Scientist: How does a binder grip a largely helical surface where aromatic and aliphatic side chains lie among charged ones? It has to cover the greasy parts without leaving the charges stranded from water and partners. Our target is a bacterial DUF503 domain-containing protein, and the binder is a nanobody.

Target sequence: MSQVIIEFAVGKPSSWLQEKLDGFVWVLDRNLRHNRLGQAEGCYEEGILQVRADGISLAEIRSLVDAFTESMRHHGERLIVHVREINAVE

Starting nanobody: QVQLQESGGGLVQAGGSLTLSCAVSGLTISTANVGWFRQAPGKEREFVAAIFGRDGYSYYTDSVKGRFTISRDNAKNTVFLQMNSLKPEDTAVYYCAAKERLSPDSGTFSSGEDYWGQGTQVTVSS

Modelled complex:
């Protein structure tokens, strides 16, 4: 079973940025649950928000991430983001 | 008890406009994630637009960007979806959904439980 992993290097994000990241994860999760047999969940640890998403291709997630990061840039937040695909036996 | 009630759906000709409303009780929308999703006959439910955070940041799926605008009135605890330049492809049941944010600093960003309205039908004729 493969997953897409999004890693936002956010350090100690402001409460504003945390709200936007939570919203992104929420929208992604809702869309995956209702479109496909998938889901998304985010976990914040030590300056990294890691988002794990099932049921979406790498190309699709990159498109969503690009749109989100462009919006954050417009509001003065430049995010360092890595997106990768893994499967059960990486 | 959290309740979401959509209204404003109906029949409209292509190119027309509608405004949907989502009246929310039992949670404060200014501290919540609130969004619109839609489901066309025979299709899966899809994300349309969301508004969240104290500043009301909005986010749209590509197919509605530039035509739809999400907004809110915090005093009335109501979220709106202004739909312009409607197309037959926009025909769907539109659902309001919300998730209350209790702590913006939490370590786990949610895949938890949400609240949903019952939906309002939008039909766009050619």
């Amino acid at each position: 079973m493969s997953q897409v992993i999004i890693e936002f290097a956010v350090g100690k994000p402001s409460s504003w940025l945390q709200e936007k990241l939570d919203g992104f994860v929420w929208v992604l999760d809702r869309n995956l649950r209702h479109n496909r047999l998938g889901q998304a969940e985010g976990c914040y640890e030590e300056g990294i928000l890691q988002v794990r998403a099932d049921g979406i291709s790498l190309a699709e997630i990159r498109s969503l991430v690009d749109a989100f990061t462009e919006s954050m840039r417009h509001h003065g937040e430049r995010l360092i983001v890595h997106v990768r695909e893994i499967n059960a036996v990486e | 008890q959290v309740q979401l009630q959509e209204s404003g759906g109906g029949l409209v000709q292509a190119g027309g406009s509608l405004t949907l409303s989502c009246a929310v009780s039992g949670l404060t929308i200014s501290t919540a994630n609130v969004g619109w999703f839609r489901q066309a006959p025979g299709k899966e439910r899809e994300f349309v637009a969301a508004i969240f955070g104290r500043d009301g940041y909005s986010y749209y799926t590509d197919s509605v960007k530039g035509r739809f605008t999400i907004s809110r009135d915090n005093a009335k605890n109501t979220v709106f979806l202004q739909m312009n330049s409607l197309k037959p492809e926009d025909t769907a049941v539109y659902y309001c959904a919300a998730k209350e944010r209790l702590s913006p600093d939490s370590g786990t960003f949610s895949s938890g439980e949400d609240y949903w309205g019952q939906g309002t039908q939008v039909t766009v004729s050619s």

Colleague: All structures and binding effects here come from computation, not measurement. Numbering runs sequentially along each chain, with no antibody scheme. Mutations are always in the binder, and the residues they touch are the target's. Each step is built on, and compared with, the best design so far, the incumbent.

Scientist: Take D55Q with A98L. D55 in CDR2 rests against W16, hydrogen-bonds to it and forms a salt bridge with K20, though it lies near the like-charged E19. A98 in CDR3 grazes W26.

Colleague: The pair is computed to be unfavorable. No reliable pose emerges, so I can only suggest that losing the salt bridge or fitting in leucine is costly.

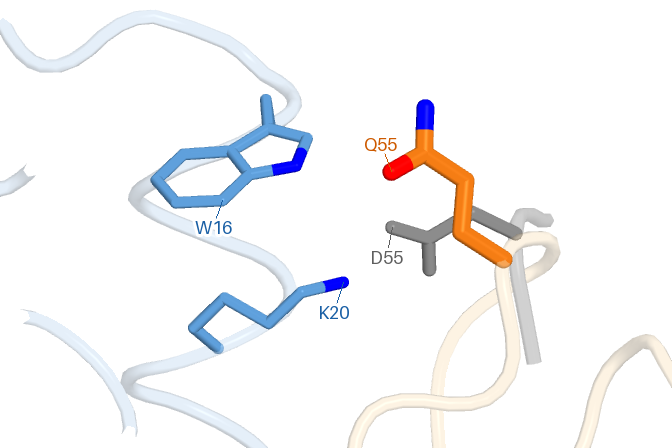
D55Q beside target W16 and K20, with the old side chain gray, the new one orange and target residues blue. Throughout, dashed lines are the polar contacts of just the one model drawn; the discussion ignores those that don't recur across predictions.

Scientist: What about A97K? This CDR3 alanine sits against W26.

Colleague: That is expected to hurt. The complex cannot be modelled with confidence; a long, charged side chain may fit poorly beside the tryptophan ring.

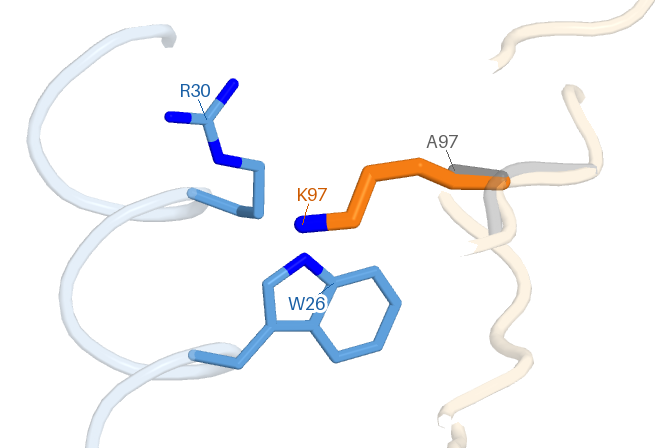
A97K laid onto the earlier design's pose, with target W26 and R30.

Scientist: And A50Y in CDR2, where alanine just brushes W26 and V27?

Colleague: It is predicted to be damaging, so the starting design stays. There is no dependable pose to inspect, but the gap may be too small for a ring.

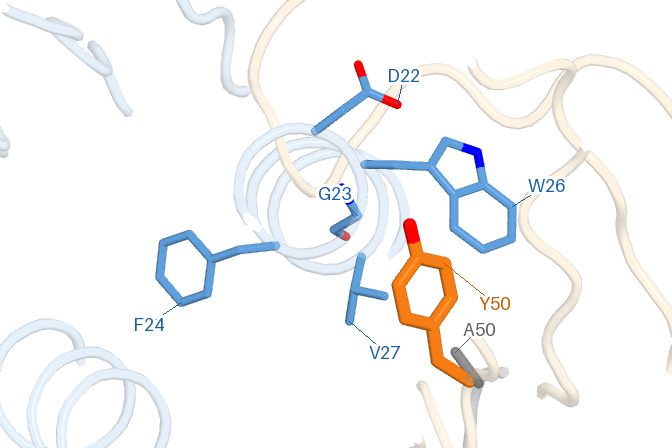
A50Y laid onto the earlier design's pose, with target G23, W26 and V27.

Scientist: In CDR3, T108K comes with S110G. T108 lightly touches E41 and G42, while S110 skims D22, V25 and W26.

Colleague: Together they are computed to be favorable, and both carry forward. G110 makes a backbone hydrogen bond to D22, binder F109 gains contact with Q18, and K108 stays peripheral. Glycine may let the loop settle closer, though its effect is not isolated.

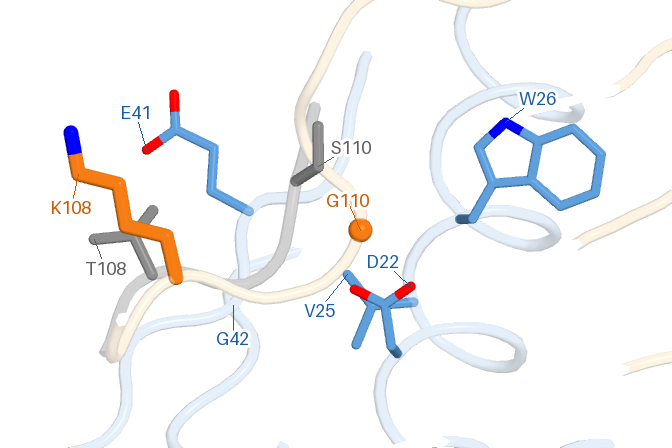
S110G and T108K with target D22, V25, W26, E41 and G42.

Scientist: How do Y59R, A97S and L102Y fare? Y59 in CDR2 lies against V27; in CDR3, A97 meets W26 and L102 grazes D22.

Colleague: They are predicted to be tolerated, with no gain, and are not kept. R59 and S97 make only faint contact, as does Y102. Hydrogen bonds from binder R54 to S15 and binder D114 to W26 may offset the looser packing.

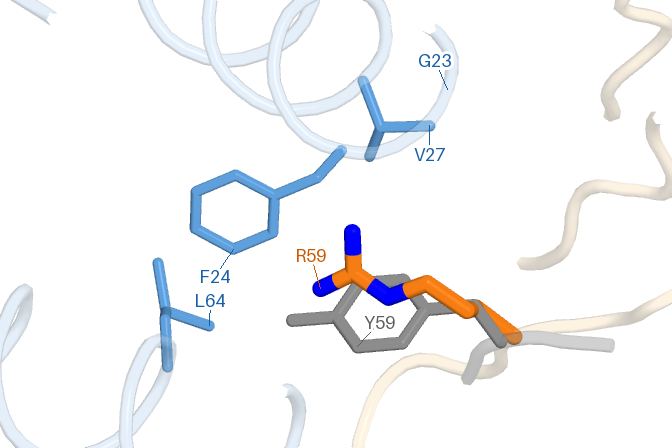
Y59R with target G23, F24, V27 and L64.

Scientist: Consider Y57T in CDR2. The tyrosine contacts K20, S71, M72 and H75, and hydrogen-bonds to S71.

Colleague: This mutation is expected to help, and it joins the incumbent. Threonine still meets K20 and H75, while backbone hydrogen bonds appear between binder F52 and K20 and between binder S58 and S71. Some contacts go, including binder N33's bond to D22. The smaller side chain probably lets CDR2 sit closer to the helices.

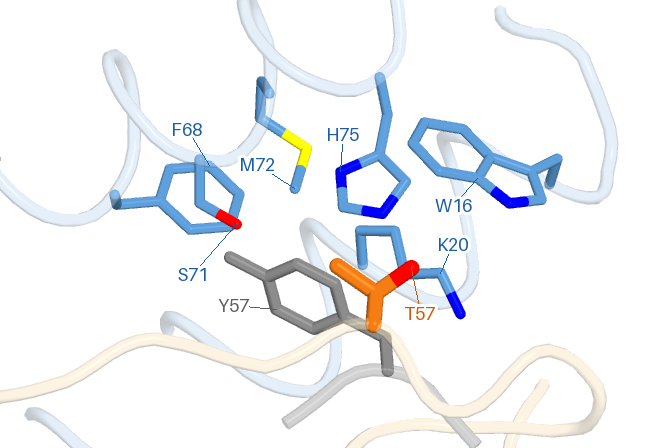
Y57T with target K20, S71, M72 and H75.

Scientist: Now Y59L, P104V and F109Y. Y59 currently leans on A67 and F68, and P104 in CDR3 on Q18. F109 nestles among Q18, L21, D22, V25, G42, Y44 and L49, pairing backbones with G42.

Colleague: The set is predicted to be advantageous, and all three carry forward. Each new residue keeps its predecessor's partners, and binder F37 loses contact with V27, so the contacts do not explain the gain.

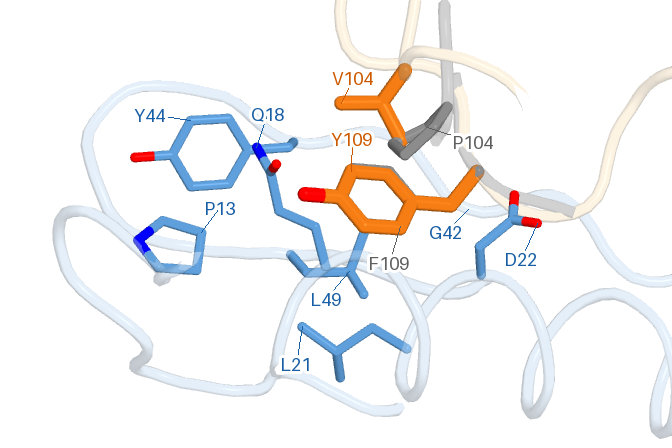
F109Y and P104V with target Q18, L21, D22, G42, Y44 and L49.

Scientist: What of G35F, A97S and Y109N? G35 in CDR1 hardly reaches W26, A97 rests on it, and Y109 fills that pocket between helix and strands.

Colleague: They are expected to hurt badly, and no trustworthy pose results. Asparagine probably underfills the pocket, and phenylalanine may crowd target W26, but the effects cannot be separated.

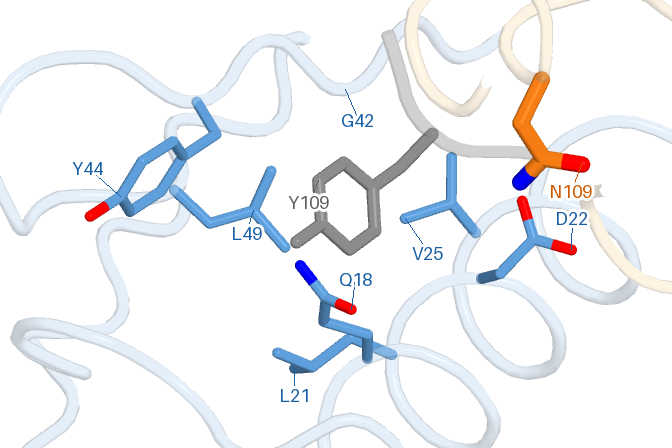
Y109N laid onto the earlier design's pose, with target L21, V25, Y44 and L49.

Scientist: Take G110H with G112L in CDR3. G110 has its backbone bond to D22, and G112 brushes R30.

Colleague: This step is computed to be strongly unfavorable. H110 loses that bond and merely skims E41. Binder Y109 slips off Q18 and V25, and binder D114 stops packing against W26, suggesting that the added bulk displaces the loop.

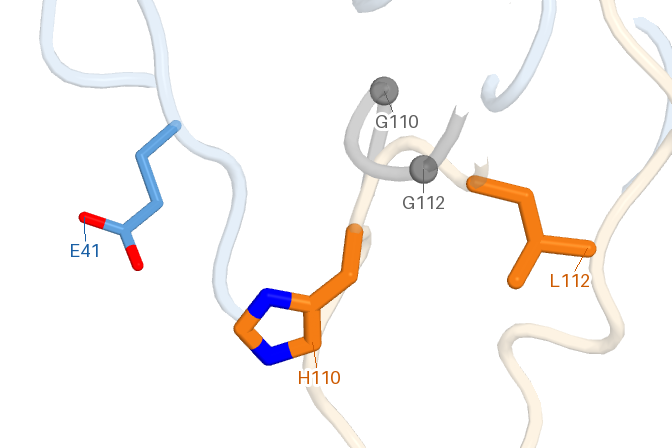
G110H and G112L near target E41, with the old binder laid onto the new pose.

Scientist: And R54S alone? In the incumbent, this CDR2 arginine only grazes E19 and K20.

Colleague: It is computed to be neutral, so the incumbent stands. Serine hydrogen-bonds to E19, including through the backbone, while binder F52 loses its backbone bond to K20. That looks like an even trade.

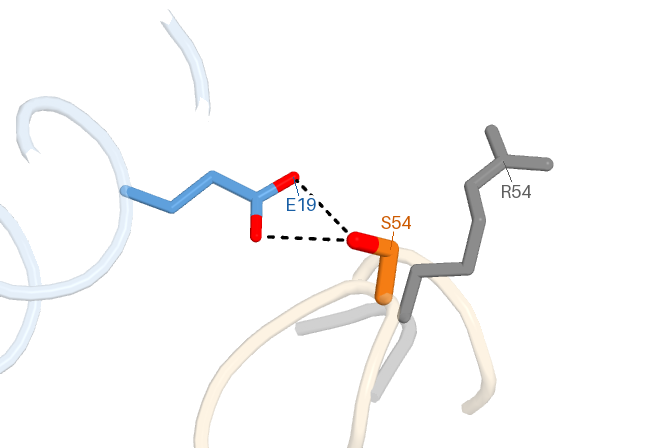
R54S with target E19.

Scientist: Suppose L59I accompanies G110S. L59 covers A67 and F68, and G110 bonds to D22.

Colleague: The combination is predicted to be very damaging. I59 keeps only F68. S110 retains the backbone bond and adds contact with V25, but binder D114 loses its packing against W26. Either isoleucine's branching or a nudge to CDR3 could be responsible.

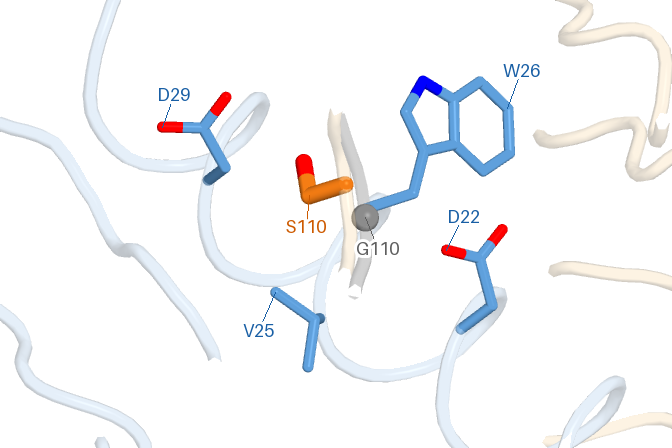
G110S with target D22, V25, W26 and D29.

Scientist: What happens with R101N, Y109R and D114G, all in CDR3? R101 lies along E19, and Y109 occupies the pocket. D114 touches and hydrogen-bonds to W26 and forms a salt bridge with R30.

Colleague: They are computed to be unfavorable. N101 hydrogen-bonds to E19, but R109 and G114 scarcely reach the target, and binder G107 loses its backbone pairing with target Y44. A charge plausibly suits the largely nonpolar pocket poorly, although losing D114's bonds may matter too.

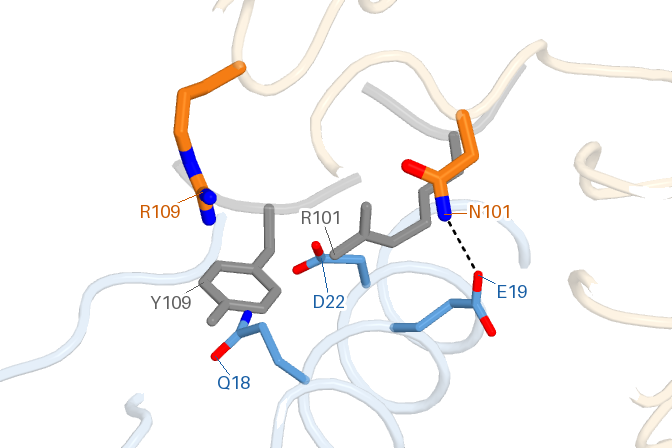
Y109R and R101N with target Q18, E19 and D22, the old binder laid onto the new pose.

Scientist: Consider T57E, G107M and Y109Q. T57 meets K20 and H75, G107 pairs backbones with Y44, and Y109 sits in the pocket.

Colleague: That set is expected to hurt severely. No convincing pose is available, so the cause is uncertain, but it removes both the pocket's ring and a glycine that may help the loop turn.

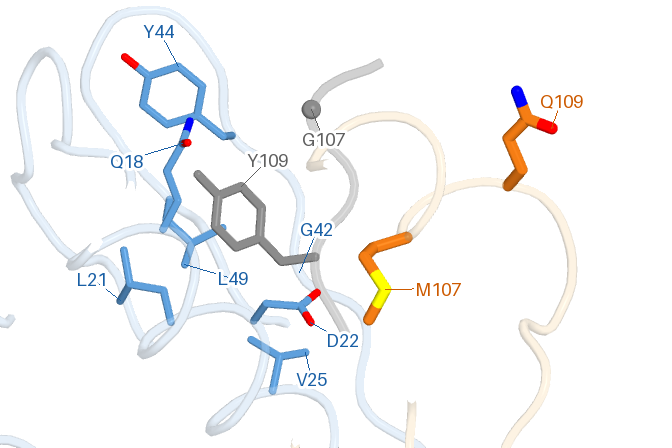
Y109Q and G107M laid onto the earlier design's pose, with target L21, V25, G42, Y44 and L49.

Scientist: T57Y, Y109F and G110S restore starting residues. At present T57 touches K20 and H75, Y109 holds the pocket, and G110 bonds to D22.

Colleague: Reverting them is predicted to be highly damaging. Y57 regains S71 and M72, but binder F52 and S58 lose their backbone bonds. F109 lets go of Q18 and Y44, and S110 bonds to D29 instead of D22. Both loops seem to sit less snugly.

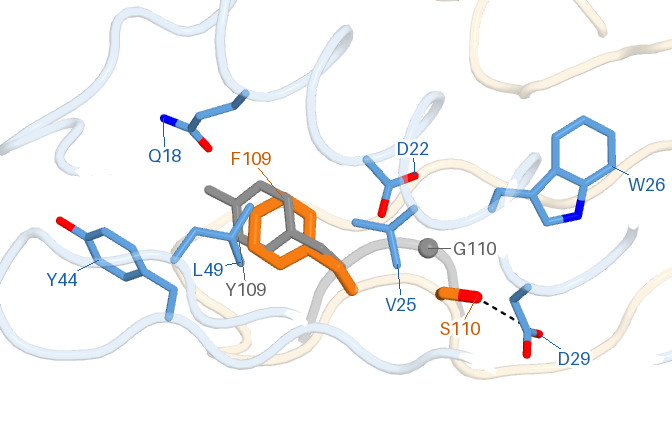
Y109F and G110S with target Q18, D22, V25, D29 and Y44.

Scientist: How about N33H, R54S and D114S? N33 in CDR1 rests on W26, R54 brushes E19 and K20, and D114 bonds to W26 and R30.

Colleague: They are computed to be favorable and give a new incumbent. H33 spans E19, D22, G23 and W26, hydrogen-bonding to D22 and the backbones of E19 and G23. S54 bonds to E19. S114 gives up the salt bridge but touches R30 and keeps the bond to W26. Since R54S alone changes little, histidine's reach is a plausible contributor, though nothing isolates it.

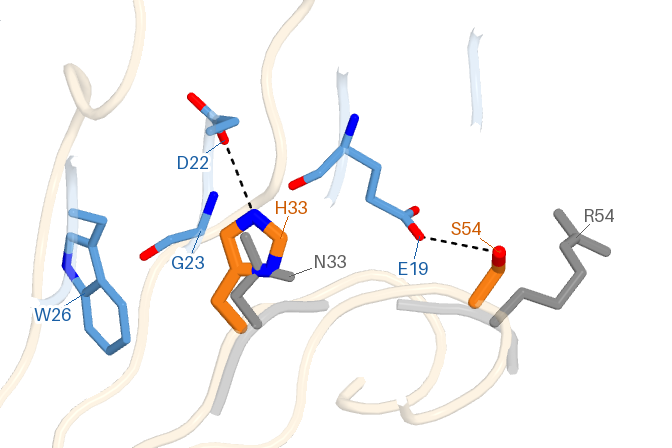
N33H and R54S with target E19, D22, G23 and W26.

Scientist: Take S58G, L59Y and Y109F. S58 in CDR2 has a backbone bond to S71, L59 covers A67 and F68, and Y109 fills the pocket.

Colleague: These are expected to hurt a great deal. G58 and Y59 make no lasting contact, and binder H33 and S54 lose hydrogen bonding to E19. F109 keeps the pocket contacts, so the trouble more likely lies in CDR2.

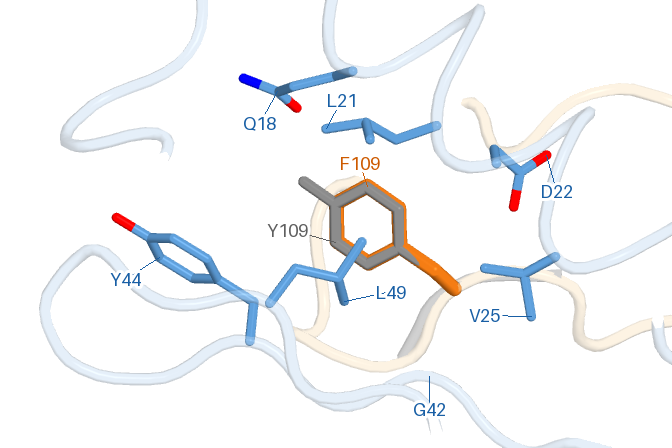
Y109F with target Q18, L21, D22, V25, G42, Y44 and L49.

Scientist: And F52I, K108Y and G110V? F52 in CDR2 lies across K20, G23 and V27, with a backbone bond to K20. K108 skims G42, and G110 bonds to D22.

Colleague: The step is predicted to be damaging. I52 no longer reaches V27, Y108 only grazes target Y44, and V110 has no stable partner. Binder H33 loses some hold on E19 and D22, and binder E44 loses its salt bridge to target R36. Reduced helix coverage and a shifted CDR3 may both contribute.

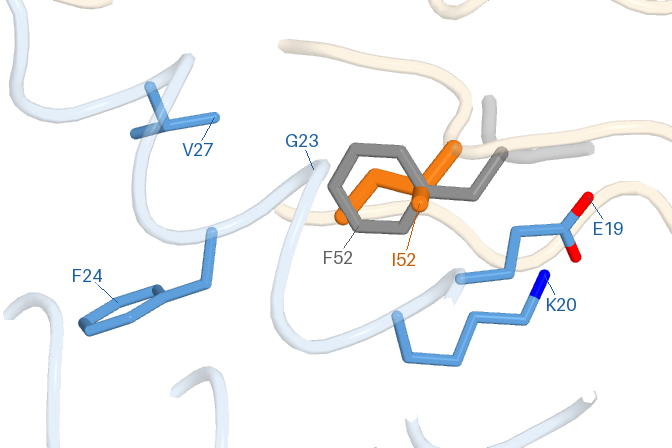
F52I with target E19, K20, G23, F24 and V27.

Scientist: What does S114Y do? The serine hydrogen-bonds to W26 and touches R30.

Colleague: Tyrosine there is computed to be unfavorable. It still meets R30, but the bond to W26 disappears, as does binder E44's salt bridge to R36. A short side chain probably places its oxygen better for the tryptophan's NH.

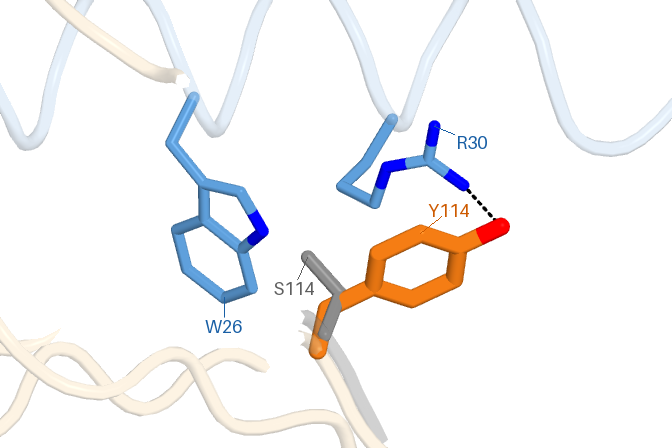
S114Y with target W26 and R30.

Scientist: Which design comes out best overall?

Colleague: The one carrying N33H, R54S, Y57T, Y59L, P104V, T108K, F109Y, S110G and D114S. It is computed to be far more favorable than the start, and its interface is modelled with confidence.

Final sequence: QVQLQESGGGLVQAGGSLTLSCAVSGLTISTAHVGWFRQAPGKEREFVAAIFGSDGTSLYTDSVKGRFTISRDNAKNTVFLQMNSLKPEDTAVYYCAAKERLSVDSGKYGSGESYWGQGTQVTVSS

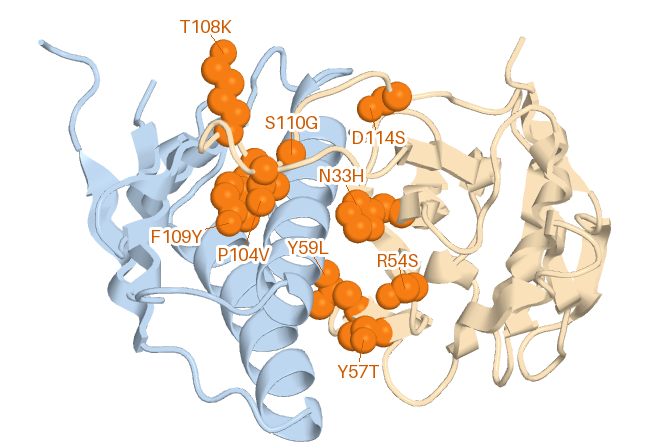
The whole final complex, target pale blue and binder pale orange, with side chains that differ from the start as orange spheres.

Scientist: So what does this target want from a binder?

Colleague: In CDR3, the predictions favor an aromatic ring at 109, tyrosine in the best design, in the pocket around target L21, V25, Y44 and L49. They favor glycines at 107 and 110, where the loop makes backbone hydrogen bonds, and a short hydrogen-bonding residue at 114 for target W26. Along the helices they favor histidine at 33, phenylalanine at 52, threonine over tyrosine at 57, serine at 58 and leucine at 59. Binder D55, K99 and R101 pair with the charges of target K20, D22 and E19, while framework F37 and F47 cover target V27, R30 and N31.

They argue against lysine at 97, tyrosine at 50 or 114, nonaromatic polar residues at 109 and any of the side chains tried at 110. The preferences at 50, 57, 97 and 114 rest on single mutations; the others come from combined changes or modelled contacts and are less certain.